Engineer: The target is an energy transducer TonB from Prevotella histicola, and the sequence may be only one domain of it. The binder is a nanobody of 117 residues. In both chains, numbers simply count along the sequence shown.
Target sequence: MPSYRGGYTTFLHDFSTNFQYSNQIDNNIQTNIVVQYVINKKGRLVGARIFNKEDKDLSCFDKAVLEALEKVQNWTPGEYHHKKVNVIIKQTIQIDMH
Starting nanobody: QVQLQESGGGLVQAGGSLRLSCKASGIISRFLSVTWYRQAPGKERELVALISIVVGTHTVDSVKGRFTISRDNVQNTVYLEMNNLKPEDTAVYYCNALLLRTFEHYWGQGTQVTVSS

Backbone model:
Amino acid sequence: MPSYRGGYTTFLHDFSTNFQYSNQIDNNIQTNIVVQYVINKKGRLVGARIFNKEDKDLSCFDKAVLEALEKVQNWTPGEYHHKKVNVIIKQTIQIDMH
Amino acid sequence: QVQLQESGGGLVQAGGSLRLSCKASGIISRFLSVTWYRQAPGKERELVALISIVVGTHTVDSVKGRFTISRDNVQNTVYLEMNNLKPEDTAVYYCNALLLRTFEHYWGQGTQVTVSS
Repeated sequence: MPSYRGGYTTFLHDFSTNFQYSNQIDNNIQTNIVVQYVINKKGRLVGARIFNKEDKDLSCFDKAVLEALEKVQNWTPGEYHHKKVNVIIKQTIQIDMH
Repeated sequence: QVQLQESGGGLVQAGGSLRLSCKASGIISRFLSVTWYRQAPGKERELVALISIVVGTHTVDSVKGRFTISRDNVQNTVYLEMNNLKPEDTAVYYCNALLLRTFEHYWGQGTQVTVSS
């Protein structure tokens, strides 16, 4: 299966560092965002989307999540029988802004 | 100018506890994140714990349930509470702060933790 260099905590750190969402109100956002993406056989994160949401329904917050996720590229590809494969990942990211 | 100072390291027997502090001084904006890293002799530096205004607190699996990261915004201090320490936790521990306004990283000088068997 794909792994992120440095593990899940490093993934979260890199995600949070690239997450650039500001609004004109004090941010008190605590929510779970379910994302889906592919780690391809070259180790690239591609095709990130919000699970069960169409592009037309994306909020500015959703777009900031996807933009941050696409900048997080320190993956190793998944392997099956010693061959690199594309792997779909569905993941909940807990946002806790306060 | 922002400066970070780690403290709280030392020598402790296996099973013991220590609390590390990372105190910031200078003109302070809010931290976007503070991370604790450790580096044992002959090994690469590794992330141990994260506190972030975006994703909250997290610890790596090797210390899960034993280490807790927290912050005191009044004192501009982040803590790493280390319980049930093991000899493999022996390392120099560093804090790194990323400031919200400037996106600049600041490092402390490190504090030695030594866990005897």
Where does the nanobody sit, and what holds it there?

Analyst: TonB proteins pass energy from the inner membrane to transporters in the outer membrane. The modelled site centers on a target helix running from Thr9 to Asn18, followed by a loop with Phe19 and Gln20. Beside it lies the strand Gln94 to Met97, ending at His98, and Lys71 sits on another helix nearby. All of this, structures and binding effects alike, is calculated; none of it has been measured.

In the starting design, CDR2 does most of the work. Leu50 packs against the target's Thr9, Leu12 and His13, Val55 against Leu12, Phe15 and Ser16, and His58 against Leu12. Val54 packs on Ser16 and Phe19 and pairs backbone to backbone with Asp96. In CDR1, Thr35 packs on His13, Ser33 hydrogen-bonds to His13, and Arg30 hydrogen-bonds to the backbone of His98. CDR3 adds Leu98 against Thr17, while framework residues Leu47 and Val60 rest on Thr9. This design is the first baseline.

Engineer: Start with CDR1. Leu32 has only slight contact with the target's Ser16. What does Leu32 to Tyr do?

Analyst: Predicted affinity is about unchanged, so the baseline stays. Tyr32 packs on Ser16 and hydrogen-bonds to the backbone of Ser16 and Phe19, and the binder's Ser52 gains a hydrogen bond to Ser16. The contacts don't explain why these additions bring no gain.

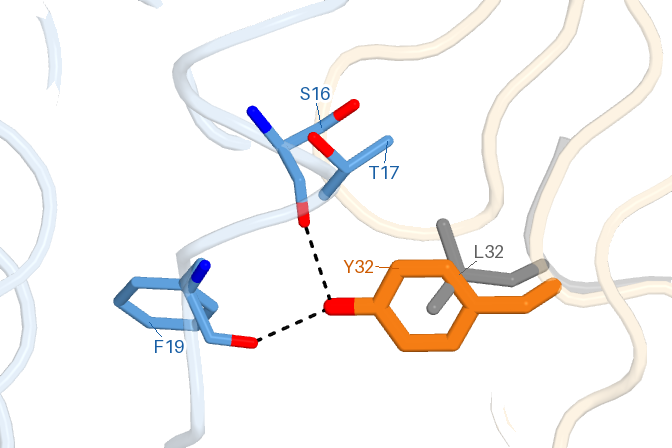
Leu32 to Tyr near target residues Ser16, Thr17 and Phe19, with the old side chain gray, the new one orange and the target blue. Only one of the repeated predictions is pictured each time, with dashes for its possible hydrogen bonds; the description keeps to bonds found in a majority of the models.

Engineer: Next, four together: Arg30 to Phe, Ser33 to Thr, Thr35 to Asp and Val54 to Ile.

Analyst: This design is far inferior by the score, and the baseline stays. The old residues reach His98, His13, Ser16, Phe19 and Asp96. The new complex is not predicted confidently, so its contacts can't be read, and nothing here separates the four substitutions.

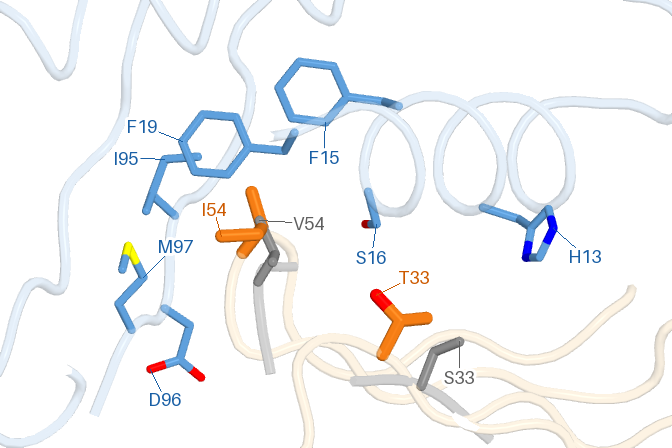
Ser33 to Thr and Val54 to Ile near target residues including His13, Ser16, Phe19 and Asp96.

Engineer: And Leu32 to Phe, Leu50 to Arg, Ser52 to Asp and Gly56 to Phe?

Analyst: The set is predicted to weaken binding greatly, and it is not kept. Leu50 is the main loss on paper, since it packs on Thr9, Leu12 and His13; the other three make only slight contact. A charged Arg probably suits Leu12 poorly, but the model of the new complex is too uncertain to assign blame.

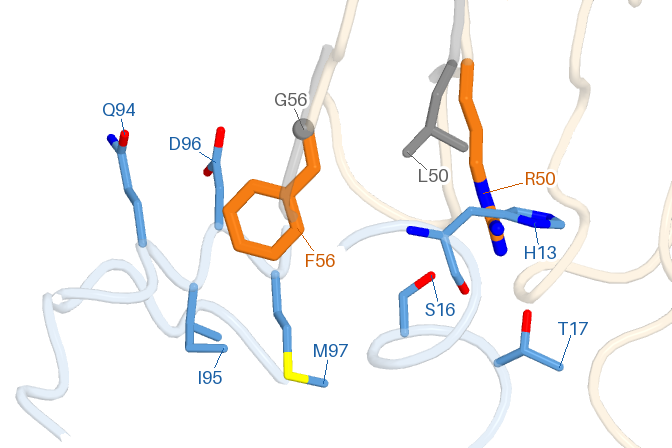
Leu50 to Arg and Gly56 to Phe, laid onto the baseline's pose, near target residues including His13, Ser16 and Asp96.

Engineer: Now Arg30 to Ser, Ser52 to Ile, Val54 to Thr and His58 to Val.

Analyst: Predicted affinity decreases by a wide margin, leaving the baseline in place. Three established contacts are disturbed at once: Arg30 with His98, Val54 with Ser16, Phe19 and Asp96, and His58 with Leu12. No reliable arrangement emerges for the variant, so the cause can't be divided among them.

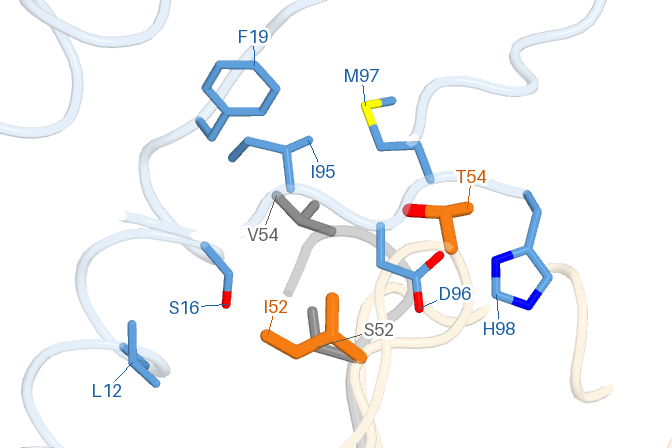
Ser52 to Ile and Val54 to Thr, laid onto the baseline's pose, near target residues including Leu12, Ser16, Phe19 and Asp96.

Engineer: Take one position alone: Ile53 to Phe, in CDR2, where Ile53 lightly touches the target's Asp96, Met97 and His98.

Analyst: It scores about level with the baseline, which stays. Phe53 packs more firmly on Met97 and His98, plausibly because its aromatic ring is larger, yet the extra contact brings no predicted gain.

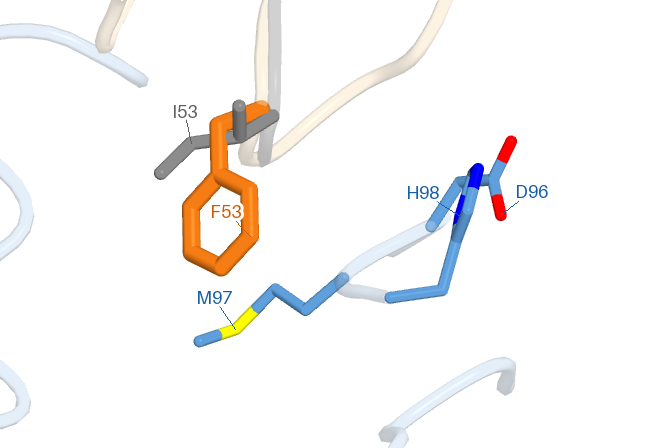
Ile53 to Phe near target residues Asp96, Met97 and His98.

Engineer: What about Thr59 to Pro, at the end of CDR2 near the target's Thr9?

Analyst: There is little change in predicted affinity, and the baseline is retained. Residue 59 has only a light touch on Thr9 before and after. Elsewhere, Ser52 gains a hydrogen bond to Ser16 and Phe103 packs on Gln20, while Leu50 loses Thr9 and Val55 loses Ser16. Those shifts may offset one another.

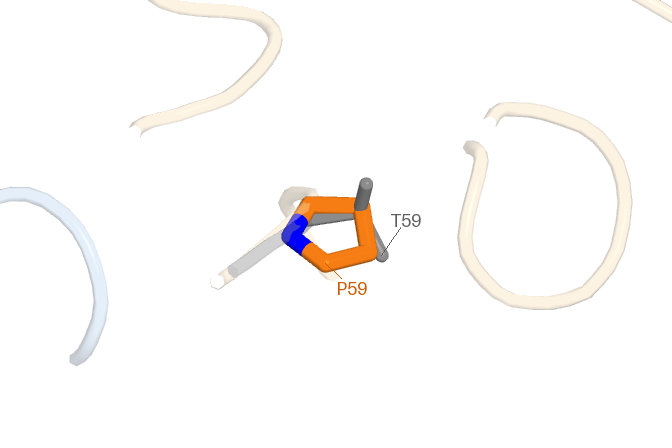
Thr59 to Pro, with no target residue close enough to be drawn.

Engineer: Then Arg30 to His, Leu50 to Asn, Gly56 to Tyr and Phe103 to Asn, the last in CDR3.

Analyst: Binding is predicted to weaken strongly, so none of these carries forward. Arg30 and Leu50 hold real contacts, Gly56 only brushes Asp96, and Phe103 has no steady contact. Polar Asn may be a poor partner for Leu12, but the pose is unreliable and the four remain entangled.

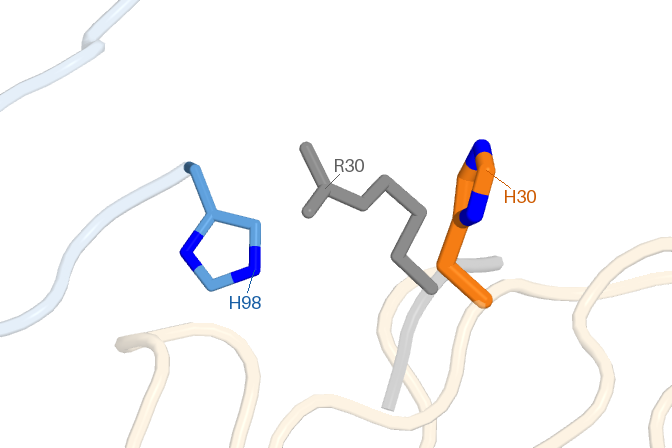
Arg30 to His, laid onto the baseline's pose, near target residue His98.

Engineer: Consider Ser52 to Trp, Val54 to Leu, Val55 to Arg and Leu98 to Asn.

Analyst: By the score this is far inferior to the baseline, which stands. Val55 sits against Leu12, Phe15 and Ser16, where a charged Arg is likely unwelcome. Val54 and Leu98 also lose their original side chains, so that is only one possible cause, and the new contacts can't be trusted.

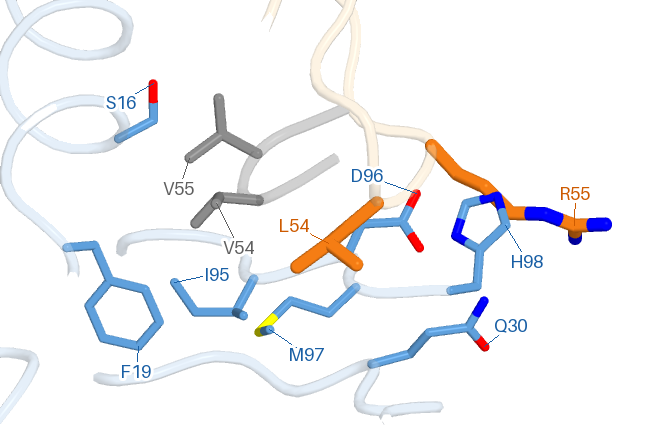
Val54 to Leu and Val55 to Arg, laid onto the baseline's pose, near target residues including Ser16, Phe19 and Asp96.

Engineer: Val54 keeps appearing in groups. What does Val54 to Trp do by itself?

Analyst: Predicted affinity drops sharply, and the baseline stays. Val54 packs on Ser16 and Phe19 while its backbone pairs with Asp96. Trp is much larger and probably doesn't fit there; the model no longer settles on a dependable pose.

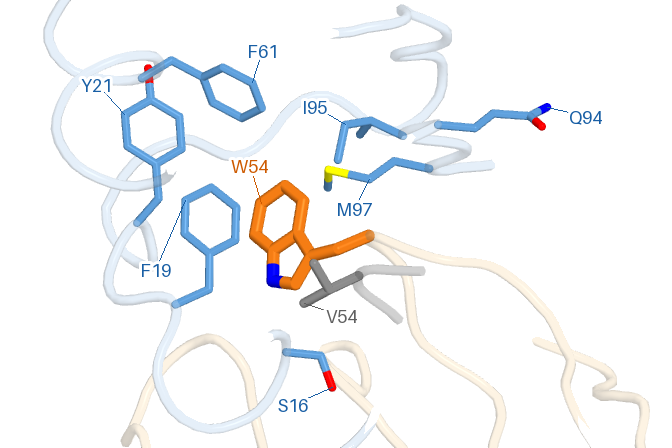
Val54 to Trp near target residues including Ser16, Phe19 and Ile95.

Engineer: And His58 to Val alone? His58 packs on the target's Leu12.

Analyst: This one substitution is predicted to weaken binding greatly, so His58 remains. Val is smaller and lacks the aromatic ring, which may leave Leu12 poorly covered. With no trustworthy pose, that stays an inference.

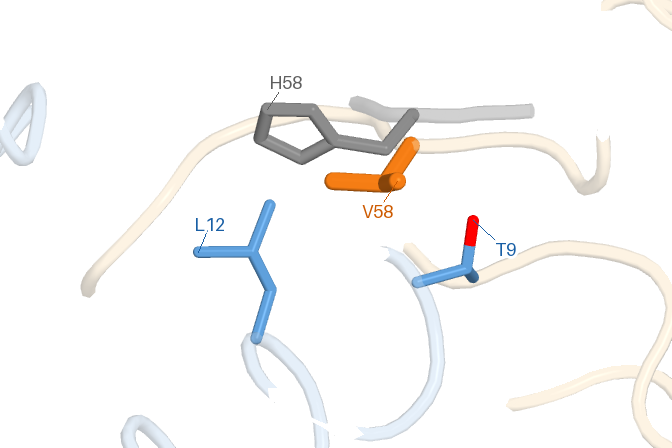
His58 to Val near target residues Thr9 and Leu12.

Engineer: Another group: Thr35 to Glu, Leu50 to Phe, Ser52 to Thr and Ile53 to Glu.

Analyst: The design is much inferior by the score and is dropped. Thr35 and Leu50 both pack on His13, and Ile53 lies near Asp96. Glu53 would put a negative charge near that acidic residue, a plausible penalty, though the four can't be told apart and the predicted complex is unclear.

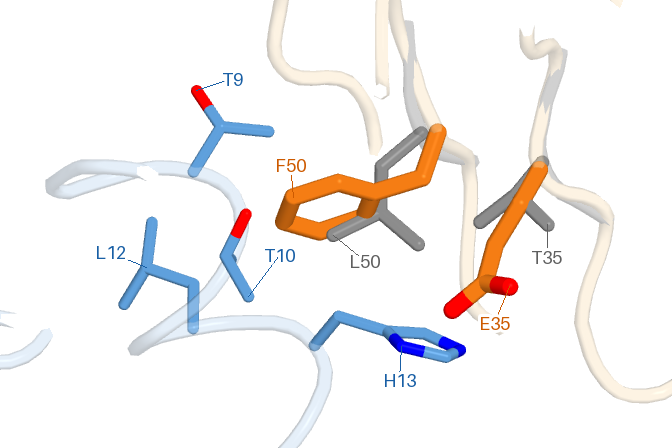
Thr35 to Glu and Leu50 to Phe, laid onto the baseline's pose, near target residues Thr9, Thr10, Leu12 and His13.

Engineer: Thr35 to Ile by itself, then.

Analyst: Predicted affinity falls far below the baseline, which is kept. Thr35 packs on His13 from CDR1. Ile is bulkier and has no hydroxyl, so it may not suit this spot; the contacts that replace the old one can't be resolved.

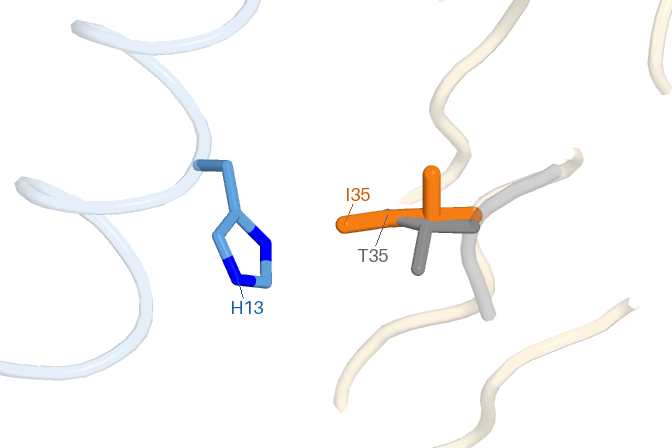
Thr35 to Ile near target residue His13.

Engineer: Back to position 53, with Ile53 to Val.

Analyst: The score barely moves, and the baseline stays. The slight contacts with Asp96, Met97 and His98 give way to packing on the target's Ile25, a reasonable match between two nonpolar side chains.

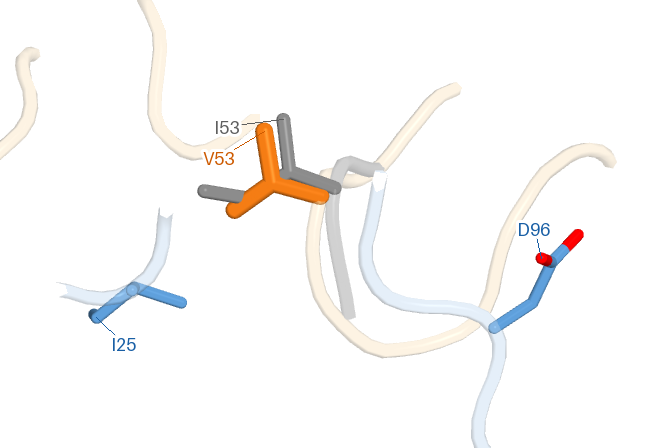
Ile53 to Val near target residues Ile25 and Asp96.

Engineer: What of Leu50 to Ala, Val54 to Leu, Gly56 to Val and Leu98 to Gln?

Analyst: Together they are predicted to weaken binding greatly, and none is adopted. Ala50 is probably too small to cover Leu12 and His13 as Leu50 does. But Val54 and Leu98 also hold contacts, and without a confident model the loss can't be apportioned.

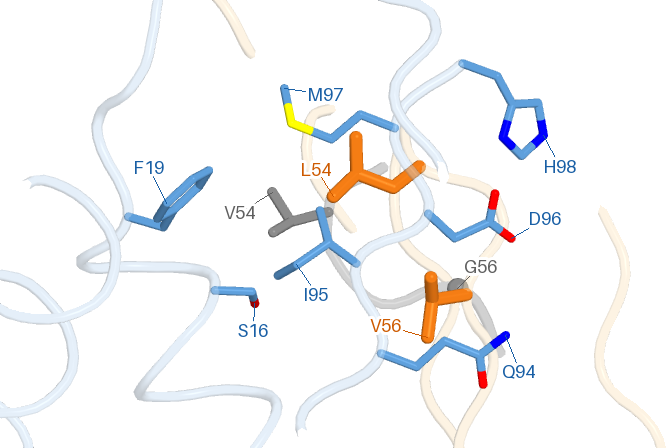
Val54 to Leu and Gly56 to Val, laid onto the baseline's pose, near target residues including Ser16, Phe19 and Asp96.

Engineer: Gly56 only grazes the target's Asp96. Does Gly56 to Ala matter?

Analyst: It matters a great deal: predicted affinity decreases sharply, and Gly56 stays. Ala adds only a methyl group, so there may be no room here for any side chain. The light contact alone would not have signalled so large an effect.

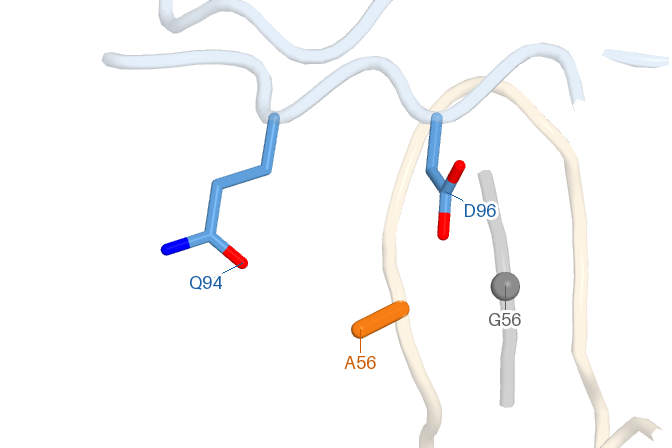
Gly56 to Ala near target residues Gln94 and Asp96.

Engineer: Then Arg30 to Ser, Val54 to Leu, Gly56 to Lys and Phe103 to Tyr.

Analyst: The result is far inferior to the baseline, which holds. Since Ala56 alone is already harmful, Lys56 is a reasonable suspect despite its opposite charge to Asp96. The other three are not cleared, and no firm pose shows what they do.

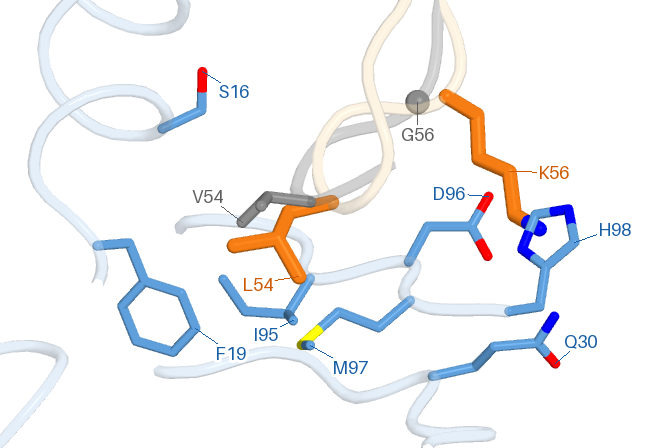
Val54 to Leu and Gly56 to Lys, laid onto the baseline's pose, near target residues including Ser16, Phe19 and Asp96.

Engineer: Try Thr57 to Ala, a CDR2 position without steady target contact.

Analyst: Predicted affinity holds about steady, and so does the baseline. Ala57 makes no steady contact either, which fits the small effect. Ser52 gains a hydrogen bond to Ser16, without a predicted benefit.

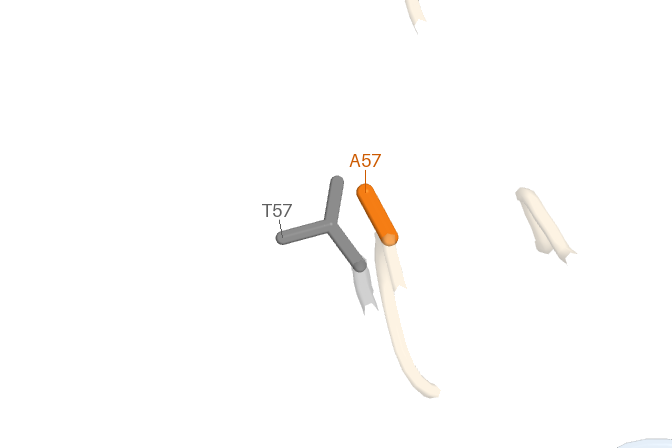
Thr57 to Ala, with no target residue close enough to be drawn.

Engineer: Return to position 32, this time with Leu32 to Lys.

Analyst: Predicted affinity increases, and this design becomes the new baseline. In place of Leu32's slight touch on Ser16, Lys32 hydrogen-bonds to the backbone of Ser16, Thr17 and Phe19. Ser52 also bonds to Ser16, while Arg30 loses its bond to His98. A long, charged side chain seems to suit this exposed backbone better than Leu.

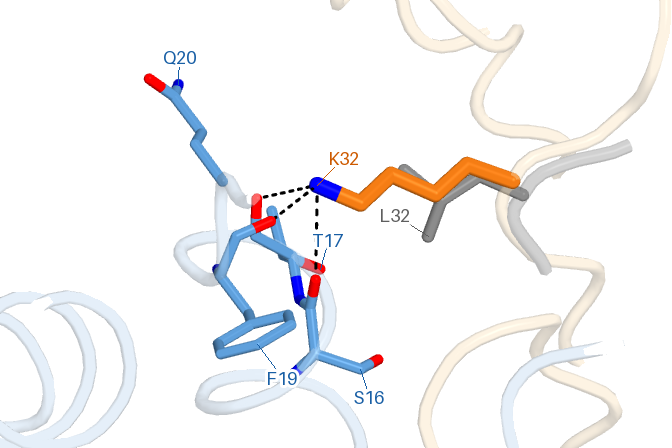
Leu32 to Lys near target residues Ser16, Thr17, Phe19 and Gln20.

Engineer: On that Lys32 baseline, consider Ile28 to Leu, Leu100 to Arg, Phe103 to Tyr and His105 to Asn.

Analyst: The combination is superior by the score and replaces the baseline. Phe103 packs on Gln20; Tyr103 packs on Thr17 and hydrogen-bonds to Gln20, as its added hydroxyl allows. His105 gives up a light touch on Thr17, and positions 28 and 100 lack steady contact throughout. Elsewhere, framework Arg71 gains a hydrogen bond to His98 and Val55 loses Ser16. The gain belongs to the set, not to any one member.

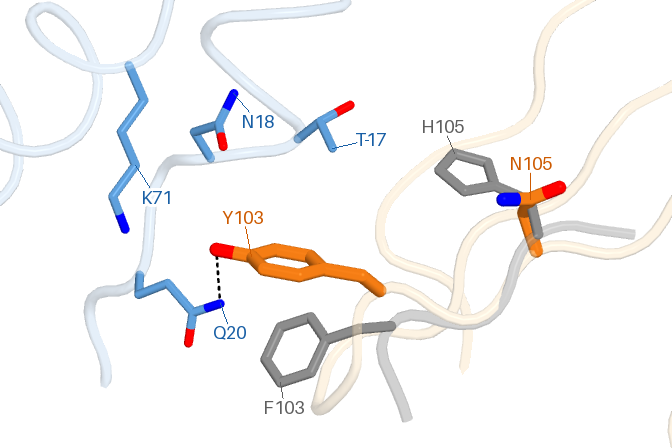
Phe103 to Tyr and His105 to Asn near target residues Thr17, Asn18, Gln20 and Lys71.

Engineer: Which design stands best overall?

Analyst: The one just described, carrying Lys32 plus those four substitutions. It is predicted to bind far better than the starting design, with moderate confidence in its modelled interface.
Best design: QVQLQESGGGLVQAGGSLRLSCKASGILSRFKSVTWYRQAPGKERELVALISIVVGTHTVDSVKGRFTISRDNVQNTVYLEMNNLKPEDTAVYYCNALLRRTYENYWGQGTQVTVSS

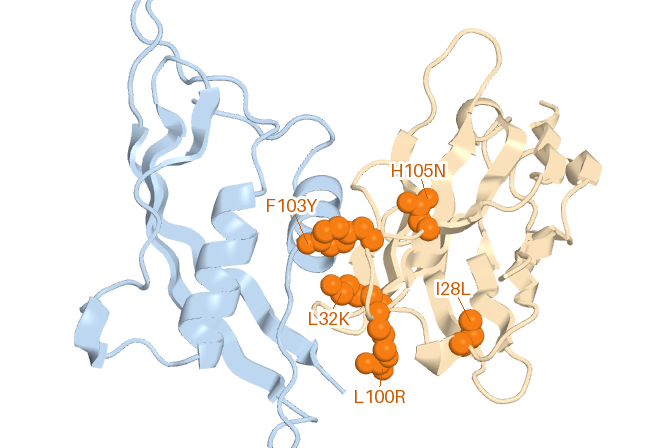
The whole final complex, with the target pale blue, the binder pale orange and the side chains that differ from the start as orange spheres.

Engineer: So what does this target want from a binder?

Analyst: The predictions favor a snug, mostly nonpolar CDR2 against the helix. Val54 belongs by Ser16 and Phe19: Trp fails there alone, and Ile, Thr and Leu appear only in failing groups. Gly56 should stay bare, since even Ala is costly. His58 over Leu12 and Thr35 against His13 are also best kept, as single substitutions to Val and Ile respectively fail badly.

Leu50, Val55 and Leu98 look worth keeping for their packing, but they were changed only within groups, so that advice is weaker. Position 53 accepts Phe or Val without gain, and Thr57 to Ala and Thr59 to Pro are likewise neutral.

Where the helix runs into its loop, polar reach is favored. Lys32 is the clearest gain, while Tyr32 bonds to the same stretch without one. Tyr103, touching Thr17 and Gln20, is promising but untested alone. What to avoid is bulk at 54, any side chain at 56 and, more tentatively, charge at 50 or 55.